Student: What is the target, and where does the antibody meet it?

Tutor: It is an XRE family transcriptional regulator from Corynebacterium, possibly just one domain. The modelled site combines helical surface with adjoining loops. All structures and substitution effects here are computed, not measured.

Student: Residues are numbered sequentially along each chain, with HC for heavy and LC for light.

The target is: MTVNEKRGGDSVSYAVKVKREQMNELRRLTRKNETEMAKTIGVSRGTYRRAMEGENVSAAFIAGASLGFQVPFDSLFYTVETATKQAA

The starting antibody is: VH: QVQLVQSGGGLVQPGGSLRVSCAASGFTSSDYYMDWVRQAPGKGFEWVGRSLAKLLGYTTEYAASVRGRFTISRHTSEDLLYLELNTVKTEDTAVYFCARIQIIDSDSGRVQLSLDIWGQGTMVTVSS VL: DIQMTQSPSSVSASVGDRVIITCRASQGINNNLAWYQQKPGRAPRLLIYDASTLQSGVPSRFSGRGSGTEFTLTINSLQPEDFATYYCQQSSRYPTTFGGGTKVEIK

Modelled complex:
């Protein structure tokens, strides 16, 4: 999930990423394989894999994990601030 | 011989503070999610909060009625769970139970959380 | 929050009777329902999880049924030790919530 905000002459974007270590420990705790983790979250295995590799996650991913594993946001996710001017 | 043994509790004035403790025996409590649940005299149950397992950083969550006033914590080296009640109100009068969460896979792929082991309960009375 | 409504609030029955307790969720909770038994002055005991699965050590006279929004707990032959209050609990969505309880009294 990404939220954009104006700030001076540059834009600032916010995104959400998975805490990879915490997601892996949750997998071990629940004794699930990668496909079963994706099913619990309600996403494809490919989407799960890309999230675990550092891709930003969607609101649907966040809601699916929170409901599927019954954990609060900050147990599995963190926010990042990104600056879009860097593409110059 | 899996059990949860609680201690603490008692009488406290409105606005005061109190700590309830919960000791696990027969299992390693750091491997489990743990809940606090309360039951007012003659009433049903209200969930108070949850501590996730150690591997998930003991992350906590609270019911709206207690958020900002109550704190759940774990002892760093013992199988102990704490509930600190701060700024207490008469509405907080209840028997407080700690409970171990059983994580169950379901056919839908979601996990289910049930309370398979309960402590004996600790009475907290908030009265002037 | 998901409201859990139990009925009846109390029931008076004889040993050997079949007792049925109903729990209704305000939103769909799939099979994410547990049943607990609590005797006066004691901690609750988990009876059933996943709507219909008996916890280890629970007598087979207890059974659970339902999915979605409507669930029942059945005691097929009430025994003297079944005097208690029974509670349902949903764990589908934060915060987890409990029904108001059904007190089973023996005549």
């Amino acid at each position: 999930m990404t939220v954009n905000e104006k700030r001076g002459g540059d834009s600032v974007s916010y995104a959400v990423k998975v805490k990879r270590e915490q997601m892996n420990e949750l997998r071990r705790l629940t004794r699930k394989n990668e496909t079963e983790m994706a099913k619990t979250i309600g996403v494809s295995r490919g989407t799960y894999r890309r999230a675990m590799e550092g891709e930003n996650v969607s609101a649907a991913f966040i809601a699916g994990a929170s409901l599927g594993f019954q954990v609060p946001f900050d147990s599995l996710f963190y926010t990042v601030e990104t600056a879009t001017k860097q593409a110059a | 011989q899996v059990q949860l043994v609680q201690s603490g509790g008692g009488l406290v004035q409105p606005g005061g503070s109190l700590r309830v403790s919960c000791a696990a025996s027969g299992f390693t409590s750091s491997d489990y999610y743990m809940d606090w649940v309360r039951q007012a005299p003659g009433k049903g149950f209200e969930w108070v909060g949850r501590s996730l397992a150690k591997l998930l950083g003991y992350t906590t969550e609270y019911a709206a009625s207690v958020r900002g006033r109550f704190t759940i914590s774990r002892h760093t080296s013992e199988d102990l769970l704490y509930l600190e009640l701060n700024t207490v109100k008469t509405e907080d009068t209840a028997v407080y139970f700690c409970a171990r969460i059983q994580i169950i896979d379901s056919d839908s792929g979601r996990v289910q959380l049930s309370l398979d082991i309960w402590g004996q309960g600790t009475m907290v009375t908030v009265s002037s | 929050d998901i409201q859990m409504t139990q009925s009846p609030s109390s029931v008076s029955a004889s040993v050997g009777d079949r007792v049925i307790i109903t729990c209704r969720a305000s939103q769909g909770i799939n099979n994410n329902l547990a049943w607990y038994q609590q005797k006066p002055g004691r901690a609750p005991r988990l009876l059933i999880y996943d709507a219909s699965t008996l916890q280890s050590g629970v007598p087979s006279r207890f059974s659970g049924r339902g999915s979605g929004t409507e669930f029942t707990l059945t005691i097929n032959s009430l025994q003297p030790e079944d005097f208690a209050t029974y509670y349902c609990q949903q764990s589908s969505r934060y915060p987890t919530t409990f029904g108001g309880g059904t007190k089973v009294e023996i005549k």

What does HC L52->F do?

Tutor: Predicted affinity is essentially unchanged. The model cannot place the antibody reliably with either side chain at this CDR-H2 position, so we keep the starting design.

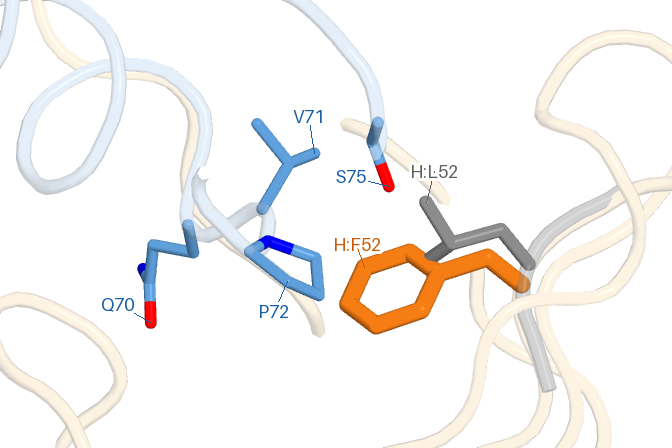
HC L52->F near target Q70, V71, P72 and S75, with the old side chain gray, the new one orange and target residues blue. Only one of the repeated predictions is pictured each time, with dashes for its possible hydrogen bonds; the text counts only contacts that most of the models share.

Student: And LC Y94->R, in CDR-L3?

Tutor: Predicted affinity rises sharply, making this the current lead. The antibody now has a defined placement, with the arginine lying against target Q70 and V71 and hydrogen bonding to the V71 backbone. Its long reach and hydrogen bond donors may help settle it on this loop.

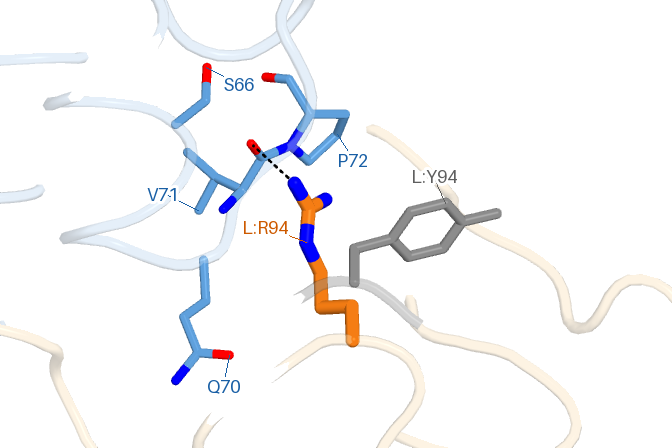
LC Y94->R with target S66, Q70, V71 and P72.

Student: What about HC L56->V?

Tutor: It is a far poorer predicted binder. In the current lead, this CDR-H2 leucine touches target Q22 and L26, and its backbone hydrogen bonds to Q22. With valine, the placement becomes uncertain again. The shorter side chain may not reach the helix well enough.

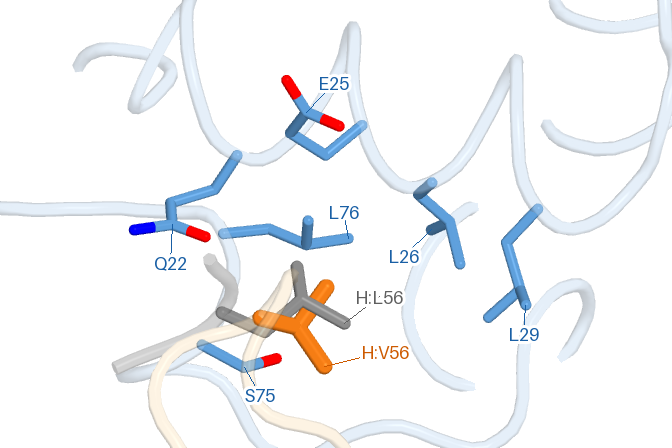
HC L56->V with target Q22, E25, L26 and L29.

Student: How does HC L52->I fare?

Tutor: It is predicted to weaken binding. Leucine rests on target V71, whereas isoleucine meets P72. HC T59 gains a hydrogen bond to target S75, but HC L56 loses its bond to target Q22, and HC D105 nears the like-charged target E36. Moving the side chain's branch seems to shift the wider fit.

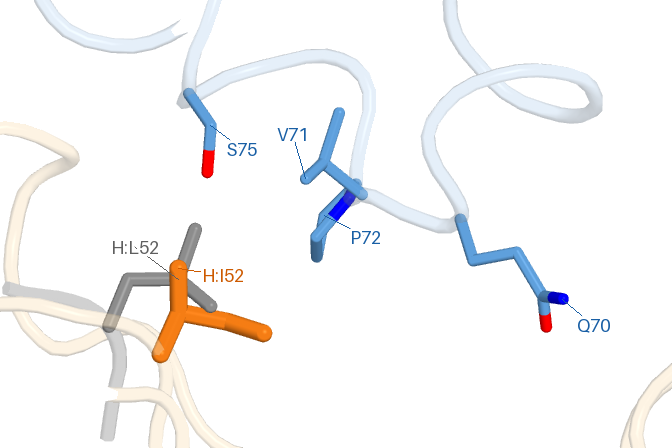
HC L52->I with target Q70, V71, P72 and S75.

Student: What happens with LC R94->K?

Tutor: Predicted affinity falls. Lysine keeps arginine's contacts with target Q70 and V71, including the hydrogen bond, so the local contacts don't explain it. The loss of the bond between HC L56 and target Q22 may contribute. Positive charge alone appears insufficient.

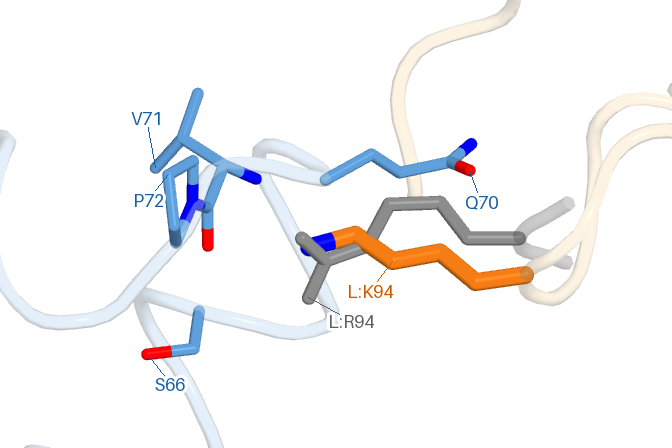
LC R94->K with target S66, Q70, V71 and P72.

Student: And HC L55->K, in CDR-H2?

Tutor: That is computed to be favorable, and it joins LC R94 in the current lead. Both leucine and lysine lie against target E25. A positive side chain plausibly suits that acidic neighbor better, although no salt bridge appears in this candidate.

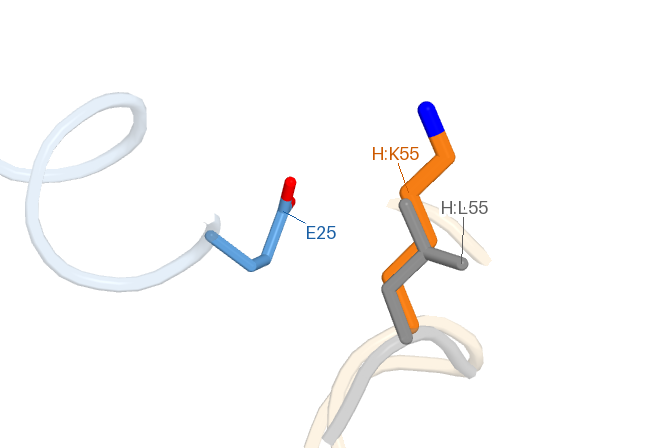
HC L55->K with target E25.

Student: What does HC T59->N do in the same loop?

Tutor: This candidate is a poorer predicted binder. Threonine sits against target P72 and S75, and asparagine trades that fit for a hydrogen bond to S75. The HC G109 backbone also gains a bond to target T40. Despite those bonds, asparagine may be too long for this spot.

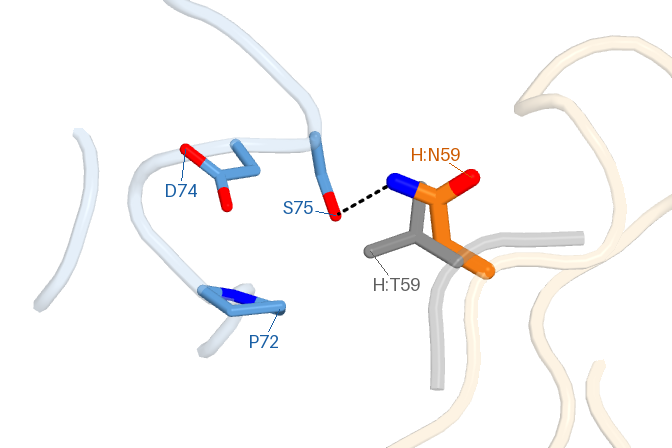
HC T59->N with target P72, D74 and S75.

Student: How about HC Y33->F, in CDR-H1?

Tutor: Predicted affinity rises, and the substitution is carried forward. Tyrosine touches target L29, while phenylalanine contacts V71. Both neighbors are hydrophobic, so removing the hydroxyl probably spares a polar group an unsuitable environment.

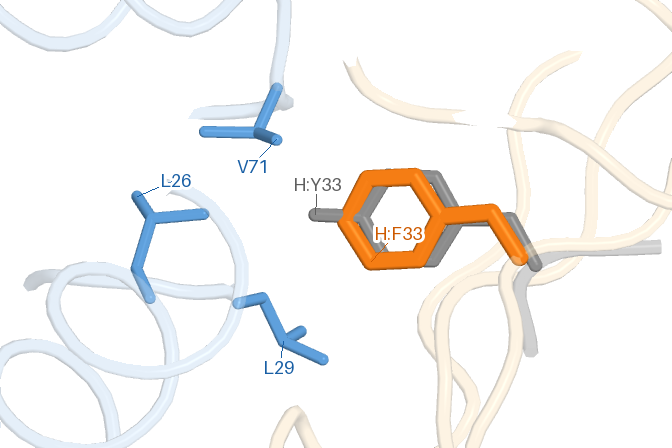
HC Y33->F with target L26, L29 and V71.

Student: And HC L56->H?

Tutor: It is predicted to weaken binding greatly. Leucine touches target Q22 and bonds to it through its own backbone. Histidine bonds to the Q22 backbone and touches Q22, E25, L26 and S75, while HC K55 gains a salt bridge with target E25. These richer contacts don't explain the drop. Taken with valine, the result suggests a need for leucine's particular shape and nonpolar character.

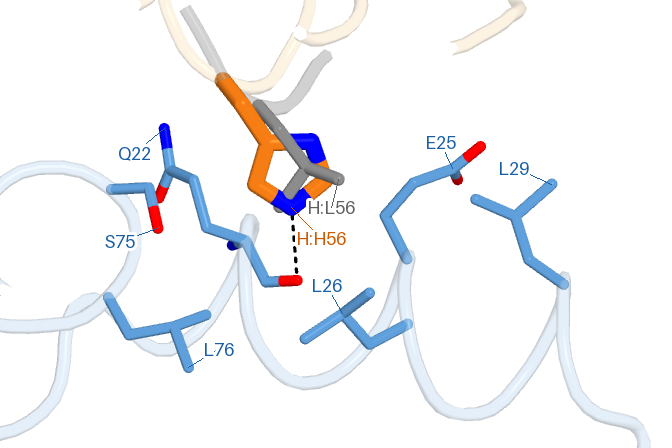
HC L56->H with target Q22, E25, L26 and S75.

Student: What about HC L113->W, in CDR-H3?

Tutor: Predicted affinity hardly moves, so the current lead stays. Leucine rests against target Q70, while tryptophan only grazes F69, Q70 and V71. HC G109 and V111 gain contacts with target K32 and T30, but LC R94 loses its bond to the target V71 backbone. The gains and losses may cancel.

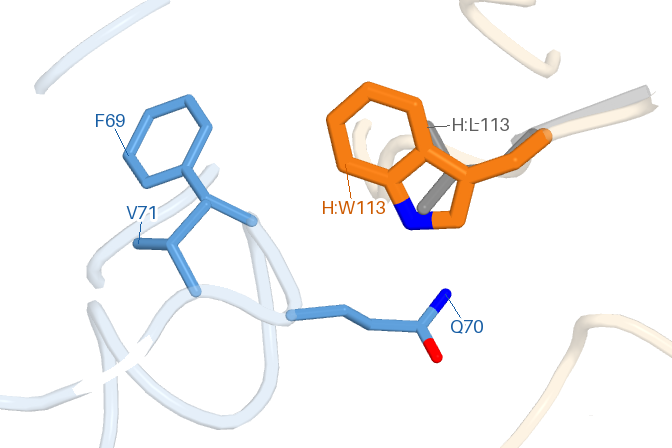
HC L113->W with target F69, Q70 and V71.

Student: And HC L113->Y?

Tutor: This is a better predicted binder and becomes the current lead. Tyrosine preserves leucine's contact with target Q70 and adds a hydrogen bond to the target F69 backbone, which neither leucine nor tryptophan makes. That bond is a plausible cause, though the rest of CDR-H3 also adjusts, gaining contacts with target T30, K32 and K39 while losing one with G68.

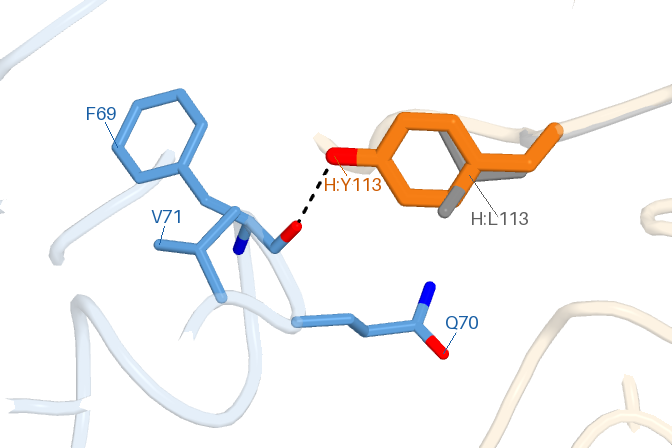
HC L113->Y with target F69, Q70 and V71.

Student: What does HC G109->F do in that loop?

Tutor: It is computed to be about neutral, and glycine stays. Phenylalanine keeps the backbone hydrogen bond to target T40 and adds contact with K39 and T40. However, amid other rearrangements, HC D107 and V111 lose their backbone bonds to target K39 and G68. The ring seems to redistribute contacts without a net benefit.

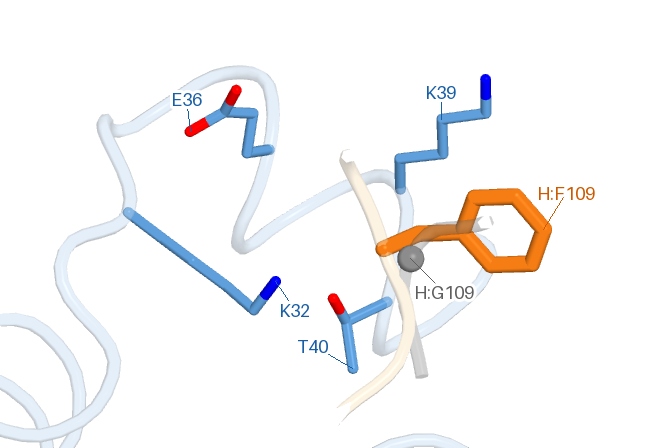
HC G109->F with target K32, E36, K39 and T40.

Student: What if we restore the original residue with LC R94->Y?

Tutor: Predicted affinity stays about level, and arginine is retained. By now it hydrogen bonds to target S66 and touches Q70, whereas tyrosine bonds to Q70 through its own backbone. Arginine's large early benefit therefore depends on context. The HC substitutions accumulated since may hold the antibody in place without it.

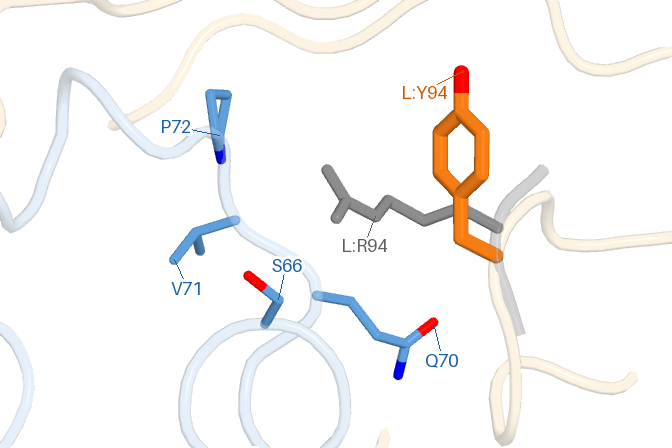
LC R94->Y with target S66, Q70, V71 and P72.

Student: And LC S92->I, also in CDR-L3?

Tutor: Predicted binding is much the same, so it is not adopted. Serine just brushes target Q70, and isoleucine only skims L67 and Q70, while HC V111 loses its backbone bond to target G68. This position is probably too peripheral for a hydrophobic side chain to add much.

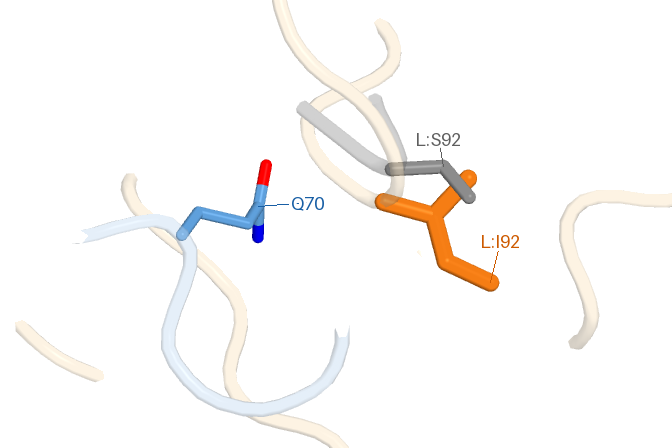
LC S92->I with target Q70.

Student: How does HC T59->S fare?

Tutor: There is no clear change in predicted affinity, and threonine stays. Serine makes fainter contact with target P72 and S75, and the backbone bonds from HC D107 to target K39 and from LC R93 to target Q70 disappear. Set beside asparagine, this suggests that a small hydroxyl side chain suffices, with threonine's methyl dispensable.

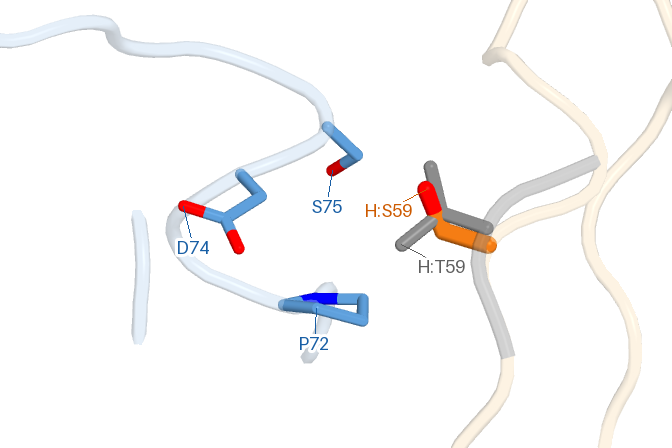
HC T59->S with target P72, D74 and S75.

Student: Which design comes out best overall?

Tutor: The one carrying HC Y33->F/L55->K/L113->Y and LC Y94->R. It is a far better predicted binder than the start, with a confidently modelled interface.

Its sequence is: VH: QVQLVQSGGGLVQPGGSLRVSCAASGFTSSDYFMDWVRQAPGKGFEWVGRSLAKKLGYTTEYAASVRGRFTISRHTSEDLLYLELNTVKTEDTAVYFCARIQIIDSDSGRVQYSLDIWGQGTMVTVSS VL: DIQMTQSPSSVSASVGDRVIITCRASQGINNNLAWYQQKPGRAPRLLIYDASTLQSGVPSRFSGRGSGTEFTLTINSLQPEDFATYYCQQSSRRPTTFGGGTKVEIK

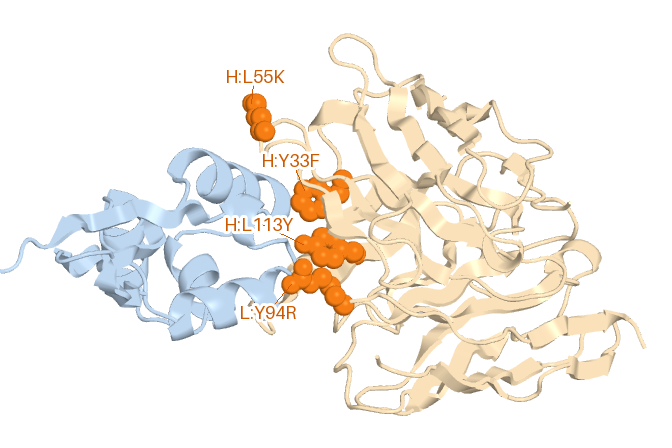
The whole final complex, with the target pale blue, the binder pale orange and side chains that differ from the start as orange spheres.

Student: So what does this target want from a binder?

Tutor: The predictions favor nonpolar side chains against target L29, V71 and P72, supplied by HC F33 and L52. Along the nearby helix, they favor leucine at HC 56 beside target Q22, and lysine at HC 55 beside target E25. A small threonine or serine suits HC 59, next to target P72 and S75.

Around target Q70, they favor hydrogen bonding. HC Y113 reaches the target F69 backbone, HC V111 pairs with the target G68 backbone, and the backbones of LC S91 and R93 engage Q70. Arginine suits LC 94, though tyrosine does about as well once the HC substitutions are present. CDR-H3 also contributes a salt bridge from HC D105 to target K32, whose value is not tested separately.

The predictions argue most strongly against valine or histidine at HC 56, and also against isoleucine at HC 52, asparagine at HC 59 and lysine at LC 94. Extra bulk at HC 109 or LC 92, or tryptophan at HC 113, brings no clear predicted gain. They favor a well-matched shape and chemistry over simply adding contacts.